Tuning a minibinder against a bacterial PAS domain protein

The target is a PAS domain-containing protein from Flavobacteriaceae, and the sequence here may be just one domain of it.

Target sequence: MKNTPLRAPLKSWDLYALYLQRQAEAFTTNTEIEILNEFKEKFNWSFDVEKALKENTFEAIVLTNIDQEIQWVNKGFVQMTGYAANYSKGKRPKFLQGENSSIAALKVIRDNIKKELHFKERVINYRKNGQEYVCDIEIFPLKNEAGKVSHLLALENEVYN

The binder is a helical miniprotein of 63 residues.

Starting design: MNLMAFKSKRDFRAFLRAYAAEHGEAEDVVEYLLIIVGDGDENDKDDNFEVAKRVMQKYIDRQ

Structure prediction before any mutation:
Amino acid sequence: MKNTPLRAPLKSWDLYALYLQRQAEAFTTNTEIEILNEFKEKFNWSFDVEKALKENTFEAIVLTNIDQEIQWVNKGFVQMTGYAANYSKGKRPKFLQGENSSIAALKVIRDNIKKELHFKERVINYRKNGQEYVCDIEIFPLKNEAGKVSHLLALENEVYN
Amino acid sequence: MNLMAFKSKRDFRAFLRAYAAEHGEAEDVVEYLLIIVGDGDENDKDDNFEVAKRVMQKYIDRQ
């Protein structure tokens, strides 16, 4: 089998590469679900984190407390932002903001978090190397069994172009 | 073995690395847990350290 010059093997390898990528993503998501389920058990969340991760597309995961201090991030966050997980832990995501980050969008995010809403928003962020990127963020307030929001879960996707 | 007995992040990271060296199939899980625990020599209880130990404990118990 030739690896490069034949159109059919290239198309077949493209499809096989996509299959392998999807299998690797499924394995990663299962590990992420197990980690979030341990947090769920510890903090008695009533929110179904497994359903949220299985039903939504995401690259990065950020778990914060109600003050937006980062408790955990996945590999996708490290790849997206360039910041190590241990650097990010304990910080608020505002360290990702920069020159073109919209004050109006950030106010909407802050207000919706204060109102304990599930919402989506688009923000401009900056990687560790200074590169600007656009990020779609979906935020889920995580209620415990007493009905109190104790954490925020953010599922994030980079917008290309 | 009771992984919740680890009080040192450094000692737990060393355990994780040794485990992956002997159990190649665990390399992906261990890499993820090393990220969760992070760097540092803190002996403090923190939620990520506790969660990482519980995840690894359940992983080992299933083997």
């Amino acid at each position: 089998m030739k690896n490069t010059p034949l159109r059919a093997p290239l198309k077949s390898w493209d499809l096989y590469a996509l299959y392998l990528q999807r299998q690797a993503e499924a394995f990663t998501t299962n590990t992420e679900i197990e980690i979030l389920n341990e947090f769920k058990e510890k903090f008695n969340w009533s929110f179904d984190v497994e359903k949220a991760l299985k039903e939504n597309t995401f690259e990065a995961i950020v778990l914060t407390n109600i003050d937006q201090e980062i408790q955990w991030v996945n590999k996708g966050f490290v790849q997206m932002t360039g910041y190590a997980a241990n650097y990010s832990k304990g910080k608020r995501p505002k360290f990702l903001q920069g020159e073109n980050s919209s004050i109006a969008a950030l106010k909407v995010i802050r207000d919706n978090i204060k109102k304990e809403l599930h919402f989506k928003e688009r923000v401009i962020n900056y990687r560790k190397n200074g590169q600007e990127y656009v990020c779609d963020i979906e935020i889920f307030p995580l209620k415990n069994e007493a009905g109190k929001v104790s954490h925020l879960l953010a599922l994030e996707n980079e917008v290309y172009n | 073995m009771n992984l919740m007995a680890f009080k040192s992040k450094r000692d737990f990271r060393a355990f994780l690395r040794a485990y992956a060296a002997e159990h190649g199939e665990a390399e992906d899980v261990v890499e993820y847990l090393l990220i969760i625990v992070g760097d540092g020599d803190e002996n403090d209880k923190d939620d990520n350290f506790e969660v990482a130990k519980r995840v690894m404990q359940k992983y080992i118990d299933r083997q």

The target's site combines helices, a strand and a loop. It has hydrophobic residues (I35, F39, F43, W72), acids (E32, E34, E38) and lysines (K42, K75, K89), faced mainly by the binder's second and third helices. All structures and binding outcomes here are computed, not measured. Each variant is made from the parent, the best design so far, and compared with it.

Q: Is the binder predicted to attach better after I35->A?

A: No, about as before, so the parent stays. The binder's I35, in helix 2, rests against the target's K75. Alanine offers less surface, but the variant's placement is uncertain, which makes this weak evidence that the contact is dispensable.

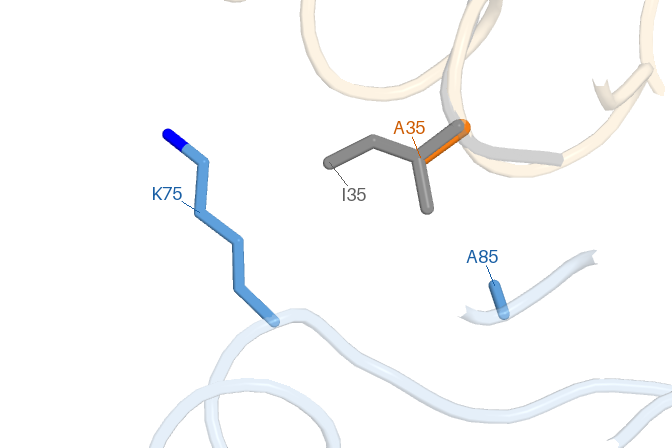
I35->A overlaid on the parent's pose near target K75 and A85, with the old side chain gray, the new one orange and target residues blue. Only one of the repeated predictions is pictured each time, with dashes for its possible hydrogen bonds; the discussion ignores those that don't recur across predictions.

Q: True or false: Y32->R with G40->K would boost predicted affinity.

A: True, by a large margin, and this becomes the parent. In helix 2, tyrosine lay against the target's T31, E32, I35, W72, N74 and K75, hydrogen bonding to E32. Arginine packs only against T31 and K75 but forms a salt bridge with E32, which may outweigh sitting near K75's like charge. The new loop lysine grazes target N86, where glycine had no lasting contact, and binder N48 gains a hydrogen bond to target Q71. Neither substitution can be credited alone.

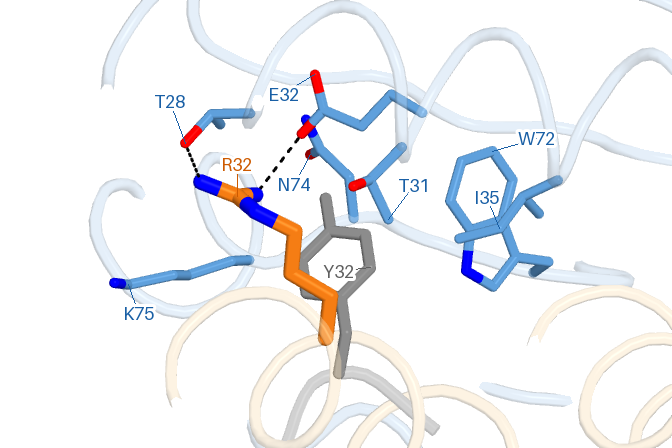
Y32->R among target T31, E32, I35, W72 and K75.

Q: Is the variant with I36->E and Y59->D worth synthesizing for tighter binding?

A: No, it is predicted to bind far worse, with no reliable placement. The binder's I36, in helix 2, sits against target F39 and W72, an aromatic patch that probably suits a charge poorly. Y59, in helix 3, has no lasting target contact, but its loss could contribute.

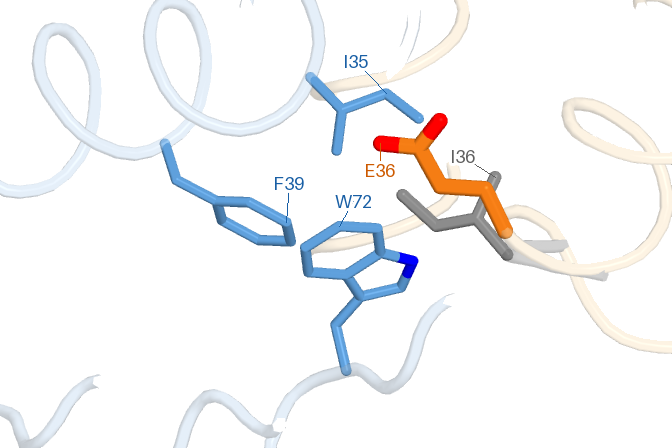
I36->E overlaid on the parent's pose beside target I35, F39 and W72.

Q: Does A14->E make the modelled binder attach better?

A: No, about as before, and it is not kept. This helix 1 position makes no consistent target contact as either residue.

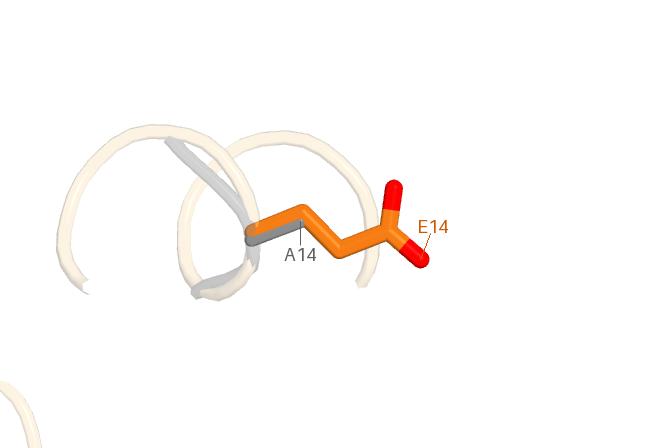
A14->E, with no target residue close enough to draw.

Q: True or false: G38->L with V51->K would raise computed affinity.

A: False; it drops sharply, and the pose becomes uncertain. The binder's V51, in helix 3, packs against target E38 and F39, so lysine may bring a charge too close to the aromatic ring. Binder G38 only brushes target N86, though its loop may need glycine's flexibility.

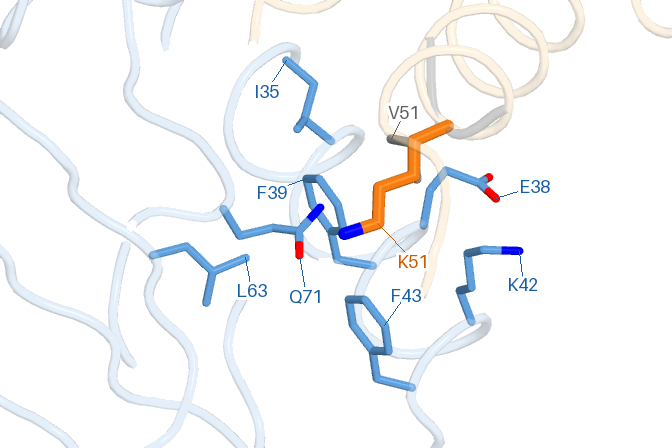
V51->K overlaid on the parent's pose near target I35, E38, F39 and K42.

Q: Is R54->H worth making if I want tighter binding?

A: Probably not; predicted binding looks unchanged, and arginine stays. Both residues lean from helix 3 onto target E38. Histidine removes a like-charge pairing with target K42, to no evident benefit.

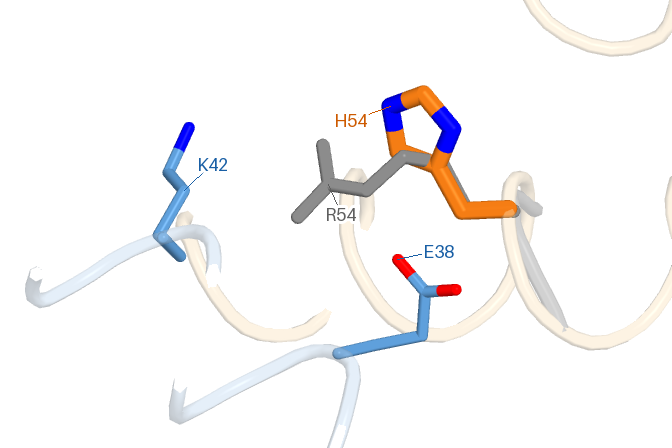
R54->H beside target E38 and K42.

Q: Is attachment expected to improve after G38->A and Y59->T?

A: No, it is expected to be far weaker, with no dependable pose. Binder G38 just skims target N86 and Y59 has no stable contact, so contacts don't explain this. Each position has now appeared in two poor pairs, and either might support the binder's own shape.

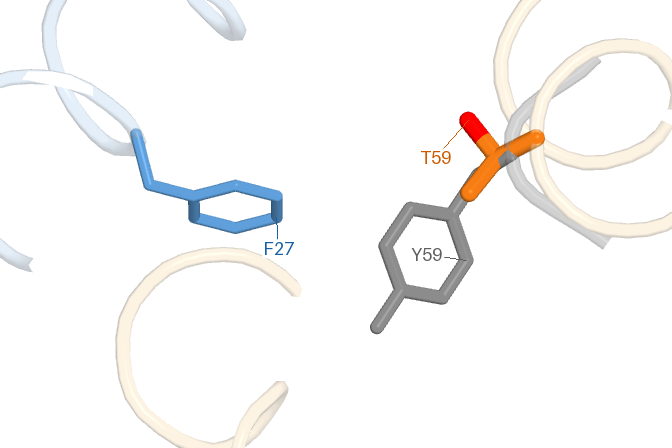
Y59->T overlaid on the parent's pose near target F27.

Q: True or false: N48->V would boost predicted affinity.

A: False; it falls steeply, and the binder cannot be placed confidently. Its N48, early in helix 3, hydrogen bonds to both the backbone and side chain of target Q71. Valine's side chain can do neither, which is the likely cause.

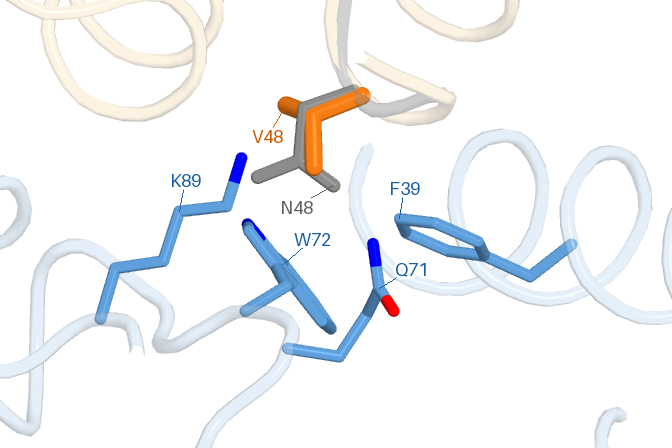
N48->V overlaid on the parent's pose near target F39, Q71, W72 and K89.

Q: Is the N48->D variant worth synthesizing?

A: No, it is predicted to bind far worse, again without a trustworthy pose. Aspartate has nearly asparagine's shape, but it is charged and cannot donate a side-chain hydrogen bond. Target Q71 seems to call for the neutral amide.

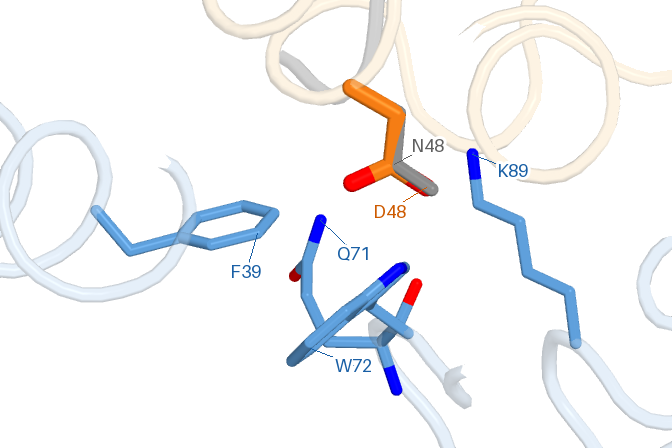
N48->D overlaid on the parent's pose near target F39, Q71, W72 and K89.

Q: Does the modelled binder attach better after R32->H and N48->L?

A: No, much less well. Histidine still touches target T31 and K75 but loses the E32 salt bridge. Leucine trades the Q71 hydrogen bonds for packing on target F39, Q71 and K89. Salt bridges appear from binder D28 to target K75 and binder K58 to target E41, but apparently cannot compensate.

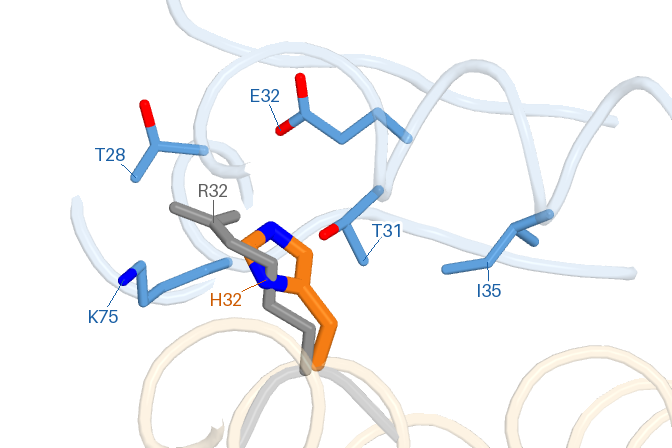
R32->H near target T31, E32 and K75.

Q: True or false: R32->L with K40->T would raise computed affinity.

A: False; it goes down a long way. Leucine keeps only target T31, losing the K75 contact and the E32 salt bridge. Threonine grazes target N86 just as lysine did. Losing arginine is the likelier cause, though it is not isolated.

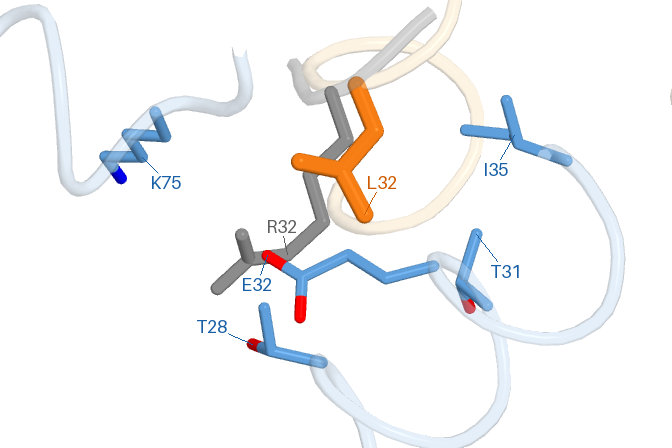
R32->L near target T31, E32 and K75.

Q: Is I35->V with D47->E worth making for tighter binding?

A: No, it is predicted to bind worse. Valine still meets target K75, though binder E31 stops packing there. At the start of helix 3, glutamate lies against target K42 and F43 as aspartate did, but without the K42 salt bridge. The longer side chain may misplace the charge.

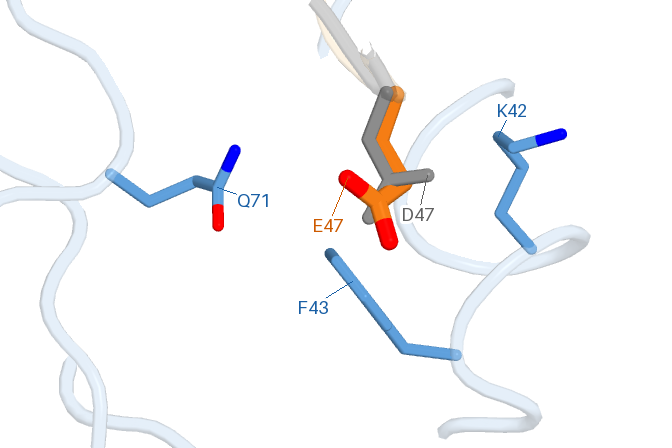
D47->E near target K42, F43 and Q71.

Q: Is the binder predicted to attach better after I36->L?

A: Yes, it attaches better in the model, and this becomes the parent. Leucine keeps the contacts with target F39 and W72 and adds target I35. It branches farther from the backbone than isoleucine, which seems to fit this hydrophobic patch more fully.

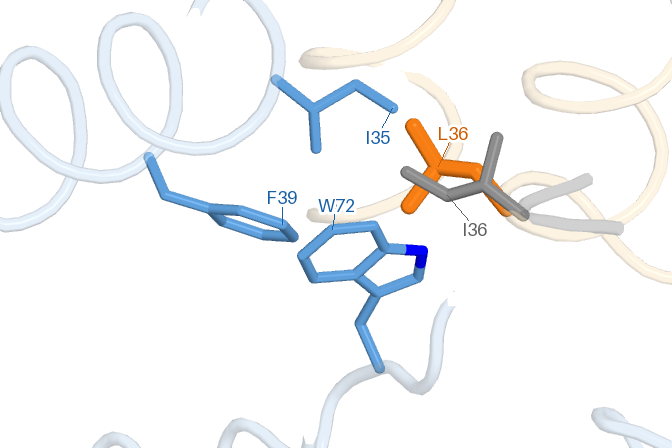
I36->L against target I35, F39 and W72.

Q: True or false: D47->P with N48->A would boost predicted affinity.

A: False; it drops heavily, leaving the pose uncertain. The new side chains can form neither the salt bridge to target K42 nor the hydrogen bonds to target Q71. Proline may also alter the start of helix 3.

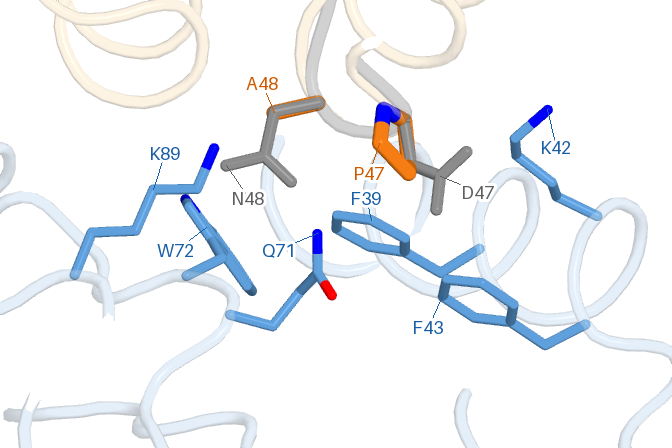
D47->P and N48->A overlaid on the parent's pose near target K42, F43 and Q71.

Q: Is the variant with D47->N and K58->D worth synthesizing?

A: No, it is expected to bind far worse, with no reliable placement. Asparagine removes the charge that pairs with target K42. Binder K58, in helix 3, forms a salt bridge with target E38, which aspartate would probably repel. Either change could be responsible.

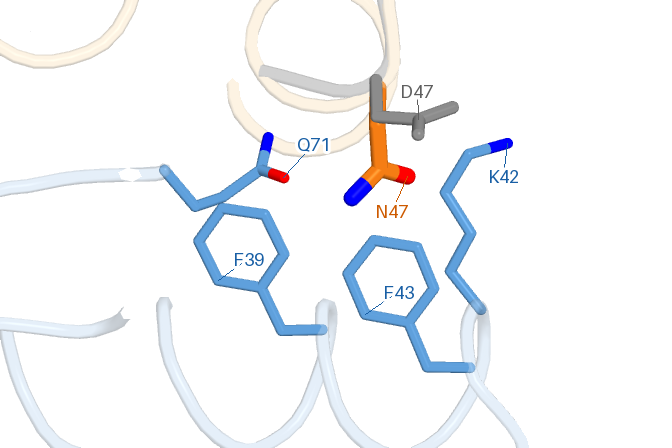
D47->N overlaid on the parent's pose near target F39, K42, F43 and Q71.

Q: Does the modelled binder attach better after I35->V and D46->E?

A: No, far less well, and its pose is uncertain. Valine trims the side chain resting on target K75, while glutamate lengthens the loop residue that forms a salt bridge with target K89. That pairing may need aspartate's reach, but valine appears in both weaker variants that conserve an acid's charge, so it remains a suspect.

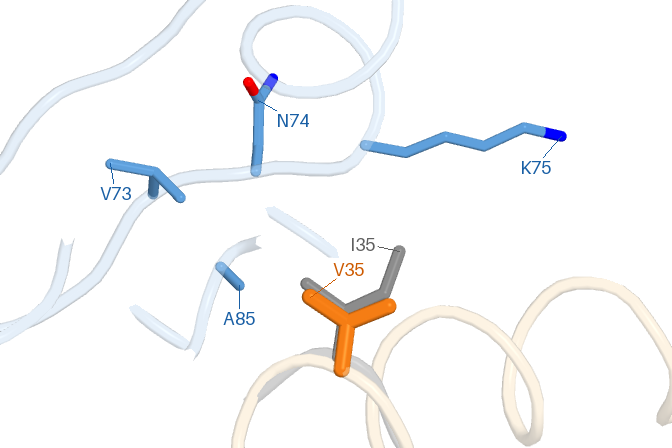
I35->V overlaid on the parent's pose near target V73, N74, K75 and A85.

Q: True or false: L36->A with V51->I would raise computed affinity.

A: False; it goes down. Alanine loses target I35 and F39 and only skims W72, while isoleucine keeps valine's contacts with target I35, E38 and F39. Elsewhere, binder D47 leaves target F43, binder V55 leaves target E38, and binder N48 loses its bond to the Q71 side chain. The emptied patch is a plausible cause, though the bulkier isoleucine could also shift helix 3.

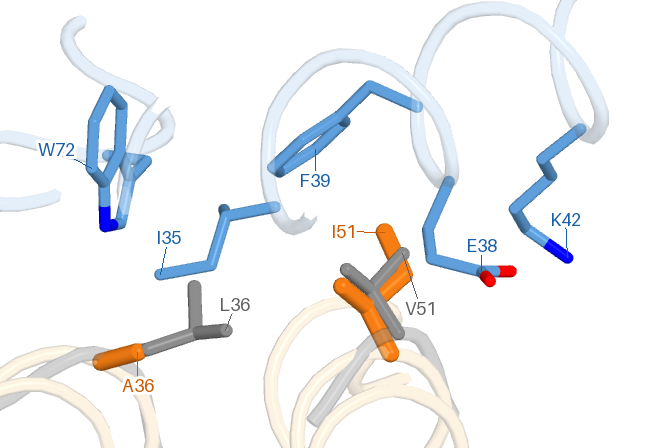
L36->A and V51->I near target I35, E38, F39 and W72.

The best design overall carries Y32->R, G40->K and I36->L. It is predicted to bind far better than the start, with a confidently modelled interface.

Final design: MNLMAFKSKRDFRAFLRAYAAEHGEAEDVVERLLILVGDKDENDKDDNFEVAKRVMQKYIDRQ

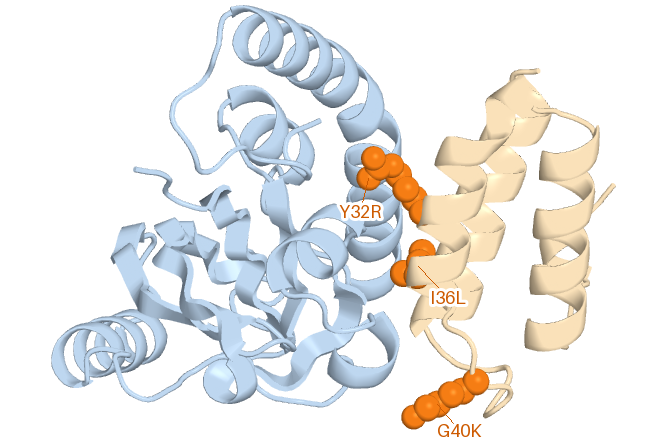
The final complex, with the target pale blue, the binder pale orange and side chains that differ from the start as orange spheres.

So what does this target want? The predictions favor a hydrophobic center, with binder L36 on target I35, F39 and W72 and V51 alongside. Around it they favor well-placed polar groups: asparagine at 48 for target Q71, arginine at 32 for target E32, and aspartates at 46 and 47 for target K89 and K42. Binder E31, K58 and R62 complete the rim, pairing with target K75, E38 and E34.

The predictions disfavor replacing N48, even with aspartate. Less certainly, since the evidence comes from paired substitutions, they argue against charges in the center, shrinking L36, giving up the rim's salt bridges and changing G38 or Y59. Binder positions 14 and 54 appear more forgiving.